User: A leucine at the end of a helix, just before a glycine-proline turn, sits in the middle of this site on acylphosphatase from Salinarimonas. I have an 83-residue minibinder facing it.

Target: MSADPPADDDHVEVRLRLAGRALDEGYRAFAEERLFRYGLAGGVRVEPGAREATIVARGPAALVDMLEVACLLGPARSLVESCVSEDATLGTALA

Starting binder: MSMLERLVALAMSEALDDKEMTKELAVMKLYYLGRALAKRTGSFDKAYNLLEAVAEDYGDDKRELVKEAIDLLKKYEAKVKAQ

The two are predicted to dock like this:
């Protein structure tokens, strides 16, 4: 088996902190379904009051970007007004 | 950018095809998406160009929604820069 994996600079872990309205259990379910659909690791938490959510996503950078965009739009009733992204480097692969 | 453009196009298409979405809510979602894109890229112009490029393939109704969102986004940009 190969001991030389391809460059992993496409593999990321991000934490998204979202603020808005109706970020409730329906939003959590939407975001979790997208994590599943894209094969990403991570999780979703919504806060009491439905004004804040946190998403952690780990996987290929393009799929994590897709997740972020999908979650910014969210399900019909939710509105995301801001998103702060914290990027984390995965492993020691060169960037 | 063409990869980000493709990702945004897929997400917008899925969202705007939702029959539960009102026109007013769609405009607001696109507006806040545009704000997030501007923040991420560091450029309002990049956000406008990306949204316009994605909308080129839309029918008139959806193109009008994107146009309205960009109008709101330009007002936001002007307000922020005037402070």
């Amino acid at each position: 088996m190969s001991a030389d994996p391809p460059a992993d600079d496409d593999h990321v872990e991000v934490r998204l902190r979202l603020a808005g309205r109706a970020l409730d259990e329906g939003y959590r379910a939407f975001a979790e379904e997208r994590l599943f659909r894209y094969g990403l690791a991570g999780g979703v938490r919504v806060e009491p009051g439905a004004r804040e959510a946190t998403i952690v996503a780990r996987g290929p950078a393009a799929l994590v970007d897709m997740l972020e965009v999908a979650c910014l739009l969210g399900p019909a009733r939710s509105l995301v007004e801001s998103c702060v992204s914290e990027d984390a480097t995965l492993g020691t692969a060169l960037a | 950018m063409s990869m980000l453009e493709r990702l945004v196009a897929l997400a917008m298409s899925e969202a705007l095809d939702d029959k539960e979405m009102t026109k007013e809510l769609a405009v607001m979602k696109l507006y806040y998406l545009g704000r997030a894109l501007a923040k991420r890229t560091g450029s309002f112009d990049k956000a406008y160009n990306l949204l316009e490029a994605v909308a080129e393939d839309y029918g008139d109704d959806k193109r009008e929604l994107v146009k309205e969102a960009i109008d709101l986004l330009k007002k936001y940009e002007a307000k922020v820069k005037a402070q």

Expert: That is the target's Leu73, part of a greasy patch with Met66, Val69 and Leu72, which the binder meets with its first two helices. All structures and outcomes here come from computer prediction, with no experimental check. Each mutant alters the running best, initially the starting binder, and is compared with it.

User: Is the binder predicted to be weaker or stronger with Glu14→Ser?

Expert: Weaker. Glu14, in the first helix, forms salt bridges with the target's Arg34 and Arg37. Serine, short and uncharged, only grazes Arg34. A new contact between binder Ala11 and target Leu73 apparently cannot compensate.

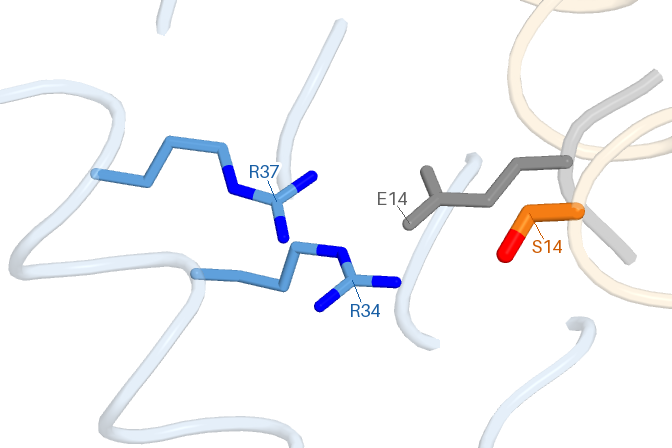
Glu14→Ser near target Arg34 and Arg37, with the old side chain gray, the new one orange and target residues blue. Dashes in these pictures mark polar contacts in a single prediction; only those that persist from model to model count as bonds in the text.

User: Is Glu14→Gly a predicted improvement or a regression?

Expert: A large regression. The salt bridges go, and glycine keeps no lasting contact with the target. It also tends to loosen helices, which may be why it fares worse than serine.

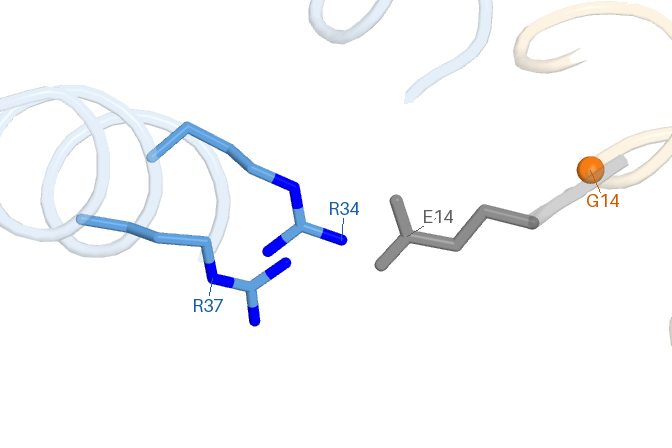
Glu14→Gly beside target Arg34 and Arg37.

User: Is modelled binding preserved, improved or reduced following Leu30→Ile?

Expert: Improved, so this mutant becomes the running best. Neither side chain at this second-helix position stays in touch with the target, so contacts don't explain the gain. A change in the binder's internal packing is one possibility.

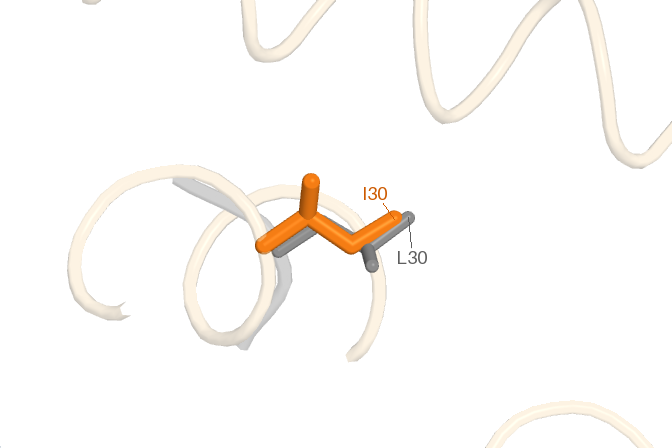
Leu30→Ile, with no target residue close enough to draw.

User: Which way does predicted affinity move with Ala15→Val?

Expert: Sharply downward. Both residues lie against target Leu73, and binder Ala11 now meets it too. But along the same helix, Leu7 loses target Asp65 and Glu14 loses its bridge to Arg37. The branched valine probably nudges the helix out of place.

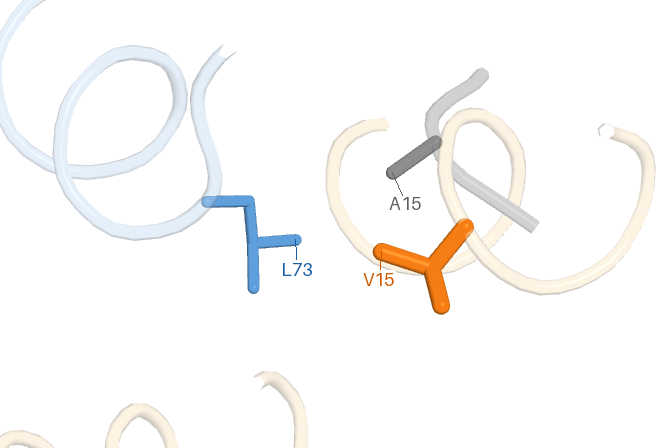
Ala15→Val against target Leu73.

User: Does Leu7→Lys represent an improvement in predicted binding?

Expert: No, it is neither better nor worse. Leu7, early in the first helix, rests against target Asp65 and Met66. Lysine keeps both, reaches Ala62 and forms a salt bridge with Asp65, while binder Leu10 picks up Met66. The cost of pulling a charge out of water may cancel those gains.

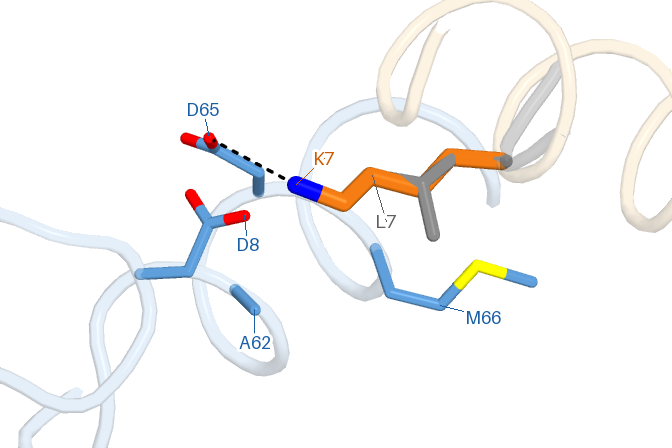
Leu7→Lys among target Ala62, Asp65 and Met66.

User: Weaker or stronger in the model: the binder with Leu7→Ile?

Expert: Stronger. Isoleucine retains target Asp65 and Met66 and adds Val69, so its shape seems to fit the greasy patch better. It joins Ile30 in the new running best.

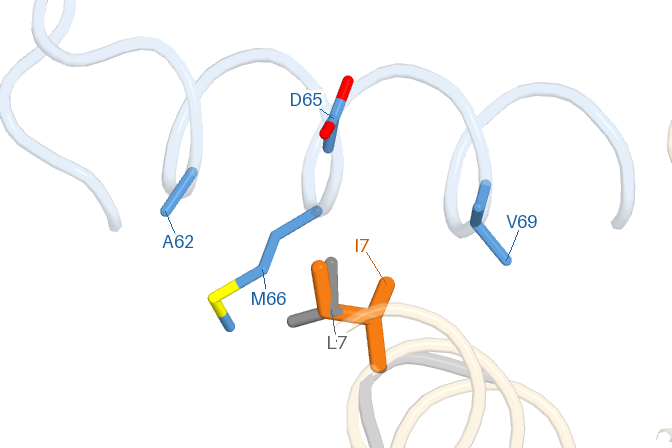
Leu7→Ile beside target Asp65, Met66 and Val69.

User: Is Tyr32→Trp a computed step forward or back?

Expert: A step back. Tyr32, in the second helix, lies along target Leu79, Val80 and Glu81. Tryptophan loses Val80, and binder Leu25 loses the contacts it has in the running best with target Arg77 and Leu79. The larger ring probably sits less well along this loop.

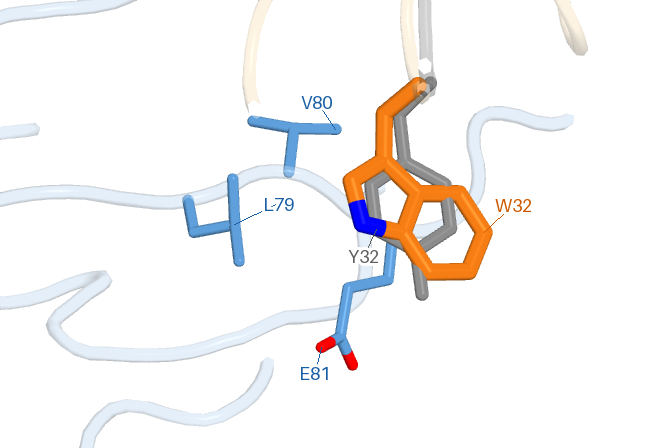
Tyr32→Trp along target Leu79, Val80 and Glu81.

User: Is binding expected to hold, improve or fall after Leu33→Tyr?

Expert: It falls a long way. Leu33, in the second helix, nestles against target Leu72 and Leu73. Tyrosine keeps those and adds Val69, and binder Lys29 gains target Leu79. However, Ile7 loses target Asp65 and Leu25 loses Arg77. A bulky ring with a polar tip likely disturbs the fit of both helices.

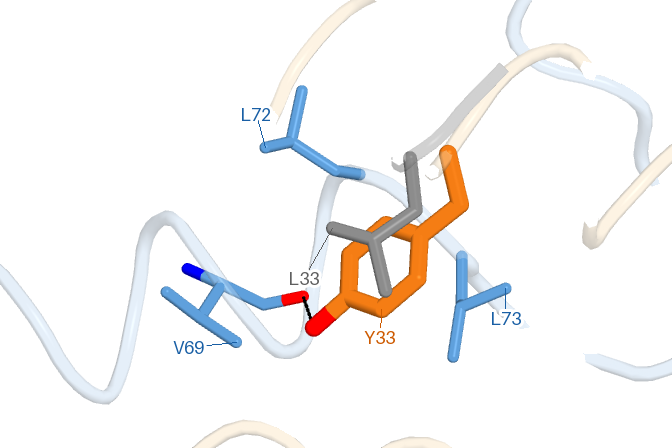
Leu33→Tyr against target Val69, Leu72 and Leu73.

User: Where does predicted affinity go with Lys29→Asp?

Expert: Steeply down. From the second helix, Lys29 hydrogen-bonds to the target backbone at Leu73, Pro75 and Ser78, and leans on Ala76. With aspartate, the model cannot place the binder reliably. Backbone oxygens welcome a positive amino group and would probably repel a carboxylate.

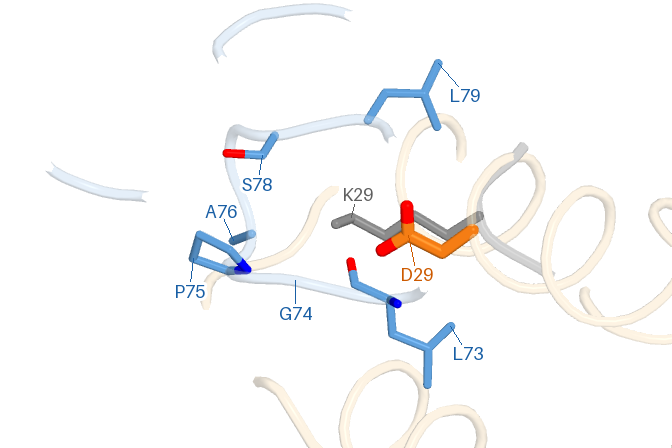
Lys29→Asp, laid onto the earlier design's pose, near target Leu73, Pro75 and Ser78.

User: Does Lys29→Glu improve modelled binding?

Expert: No, it is a severe regression, again with no trustworthy placement. Glutamate reaches farther than aspartate, but it is still negative and cannot donate lysine's hydrogen bonds to the target loop.

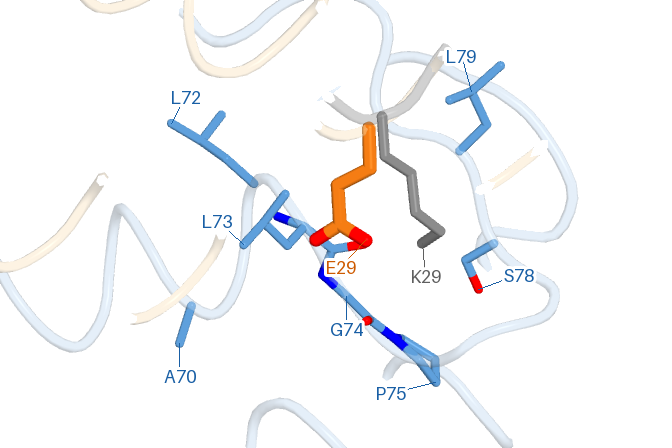
Lys29→Glu, laid onto the earlier design's pose, near target Leu73, Pro75 and Ser78.

User: Should I expect weaker or stronger binding with Met28→Phe?

Expert: Neither, in the predictions. Met28, in the second helix, touches target Leu79, and phenylalanine does the same. The ring appears to add nothing useful, so methionine stays.

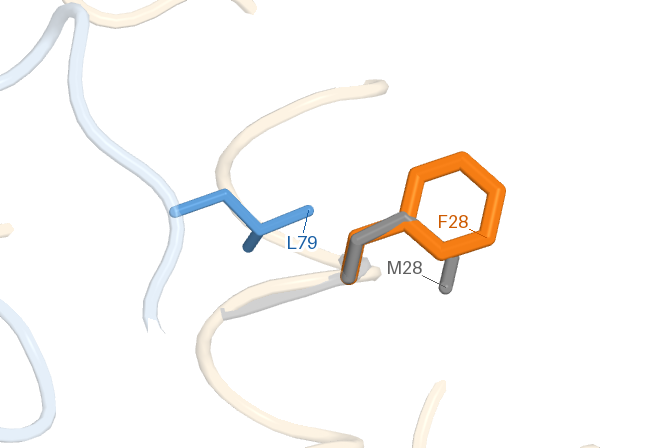
Met28→Phe beside target Leu79.

User: Is Met12→Tyr a predicted gain or loss against the running best?

Expert: A heavy loss. In the first helix, both methionine and tyrosine only brush target Leu73, and binder Ala11 gains a contact with it. These contacts don't account for the drop; the ring may crowd the binder's own helices.

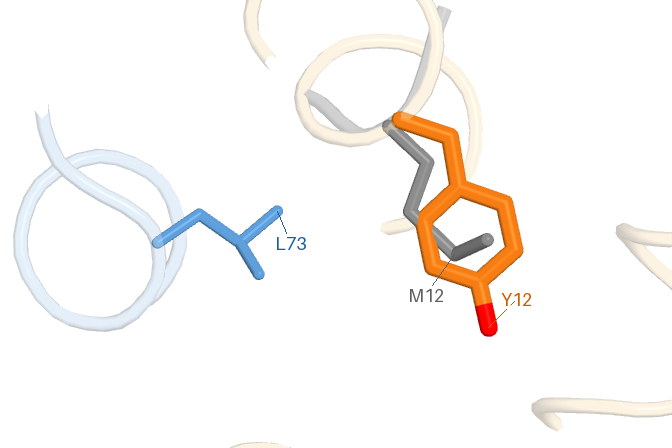
Met12→Tyr near target Leu73.

User: Is computed binding preserved, improved or reduced by Met28→Leu?

Expert: Preserved. Leucine takes over the contact with target Leu79. Binder Leu25 slips away from Arg77 and Leu79 at no evident cost. Position 28 seems to accept various hydrophobic shapes, and the running best is unchanged.

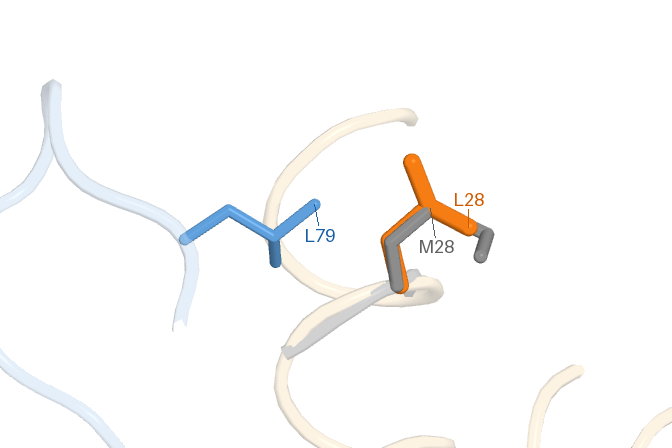
Met28→Leu beside target Leu79.

User: In which direction does Arg40→Leu shift predicted affinity?

Expert: Downward. Arg40, in the second helix, bridges to target Asp65 and Glu68 in the starting design, and to Asp65 in the running best. Leucine has no lasting partner, and binder Leu25 also loses target Leu79. This acidic edge appears to suit a long, positive side chain.

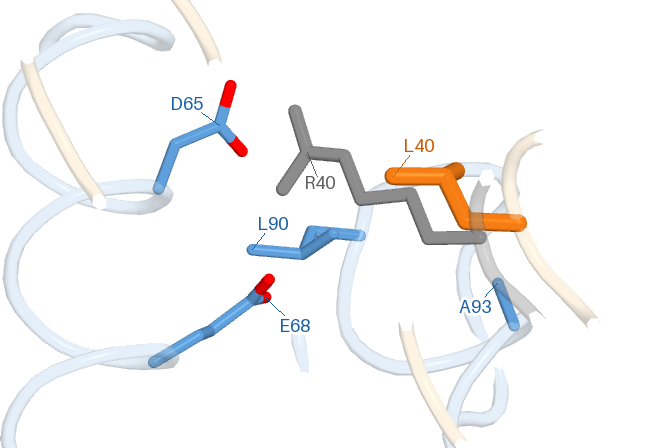
Arg40→Leu near target Asp65 and Glu68.

User: Is Leu10→Met an improvement in predicted binding?

Expert: No, it performs on par. Leu10, in the first helix, has no regular contact with the target, and methionine just skims Met66. So light a touch probably contributes little, and leucine stays.

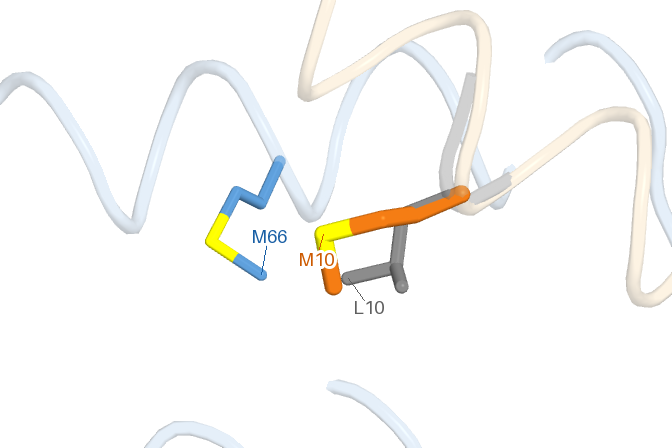
Leu10→Met near target Met66.

User: Does Lys29→Ala come out weaker or stronger in the model?

Expert: Far weaker, and the binder's position is again uncertain. Alanine brings no negative charge, so repulsion cannot be the whole story at this position. Losing lysine's hydrogen bonds to the target backbone seems to be enough.

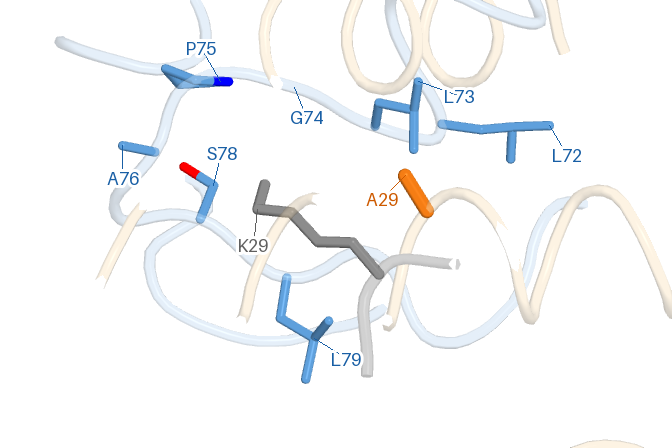
Lys29→Ala, laid onto the earlier design's pose, near target Leu73, Pro75 and Ser78.

User: For predicted binding, is Leu33→Ala an improvement or a regression?

Expert: A major regression. Alanine loses target Leu72 and hardly reaches Leu73, probably leaving a hollow in the hydrophobic centre. Together with the tyrosine result, this suggests a space closely matched to leucine.

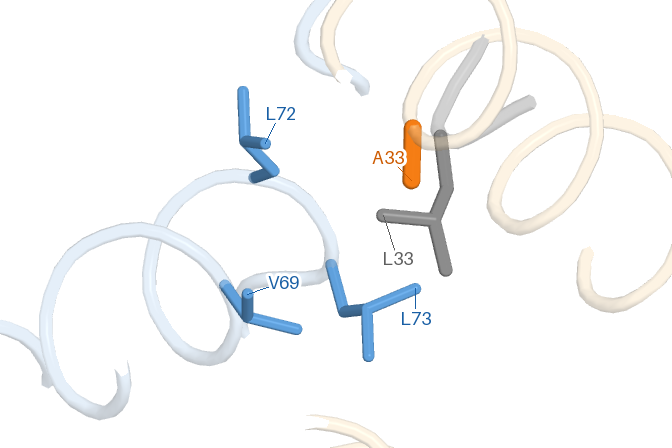
Leu33→Ala facing target Val69, Leu72 and Leu73.

User: Is modelled binding kept, raised or lowered with Leu10→Tyr?

Expert: Kept at about the same level. Unlike leucine, tyrosine hydrogen-bonds to target Arg37 and lies against Met66. The contacts don't explain why this brings no gain, though a bond at the rim may merely replace one with water. It is not carried forward.

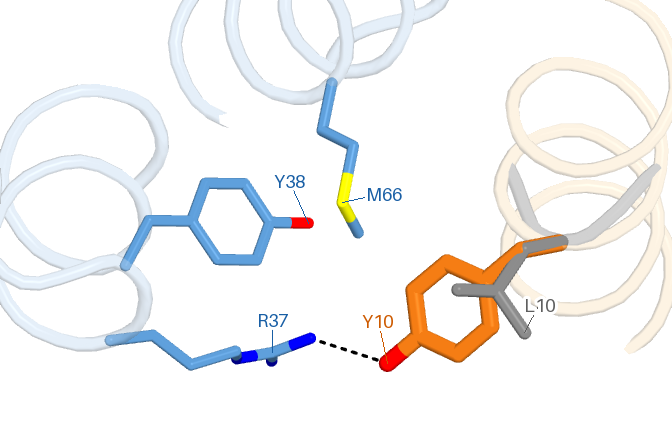
Leu10→Tyr near target Arg37 and Met66.

User: Which way does computed affinity move with Leu25→Tyr?

Expert: It stays about level. Leu25, early in the second helix, touches target Arg77 and Leu79, and tyrosine keeps both. There seems to be room for a ring but no reward for it, so leucine remains.

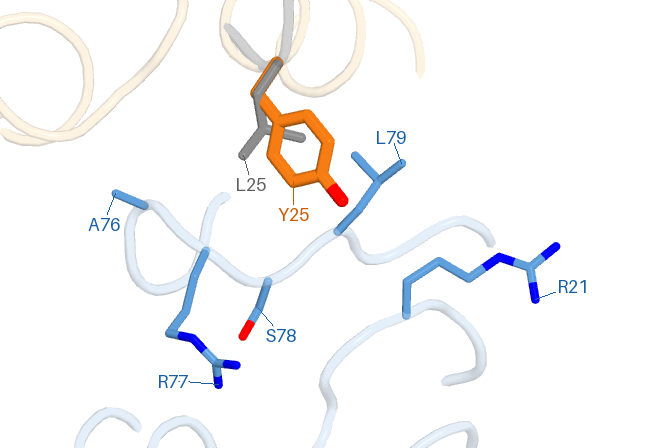
Leu25→Tyr beside target Arg77 and Leu79.

User: Which design is best overall?

Expert: The one carrying Leu30→Ile and Leu7→Ile. It is predicted to bind far better than the starting design, and its interface is modelled with confidence.

Final binder: MSMLERIVALAMSEALDDKEMTKELAVMKIYYLGRALAKRTGSFDKAYNLLEAVAEDYGDDKRELVKEAIDLLKKYEAKVKAQ

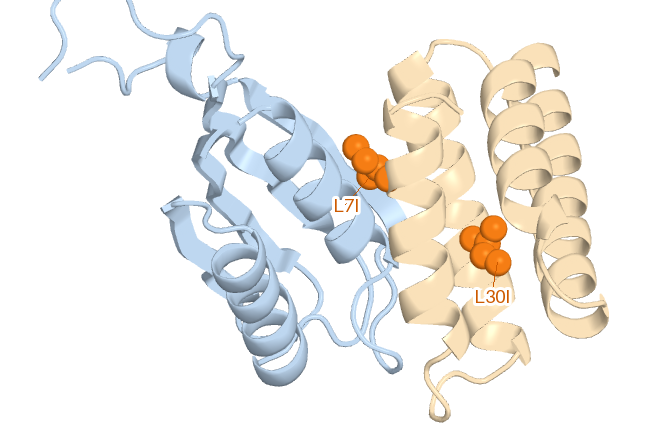
The final complex, with the target pale blue, the binder pale orange, and the changed side chains Ile7 and Ile30 as orange spheres.

User: What does this target want from a binder?

Expert: The predictions favor a lysine at binder position 29, donating hydrogen bonds to the target backbone at Leu73, Pro75 and Ser78. Beside it they favor a closely fitted hydrophobic centre: binder Leu33 against target Leu72 and Leu73, a small Ala15 against Leu73, and Ile7 reaching Met66 and Val69. The binder's Val8, Ala11 and Ala36 also cover this patch, but are not varied here.

Around that centre, the model prefers complementary charges, with binder Glu14 facing target Arg34 and Arg37, and binder Arg40 facing Asp65. It also prefers Tyr32 along the target's Leu79 to Glu81. Binder Ile30 and Met12 matter for reasons their contacts don't reveal, while positions 10, 25 and 28 tolerate the sizeable hydrophobic or aromatic replacements tried.

The predictions argue against replacing Lys29, removing the charge at binder positions 14 or 40, adding bulk at 12, 15, 32 or 33, and shrinking 33. Extra contacts are no guarantee of better predicted binding, especially when they displace existing ones.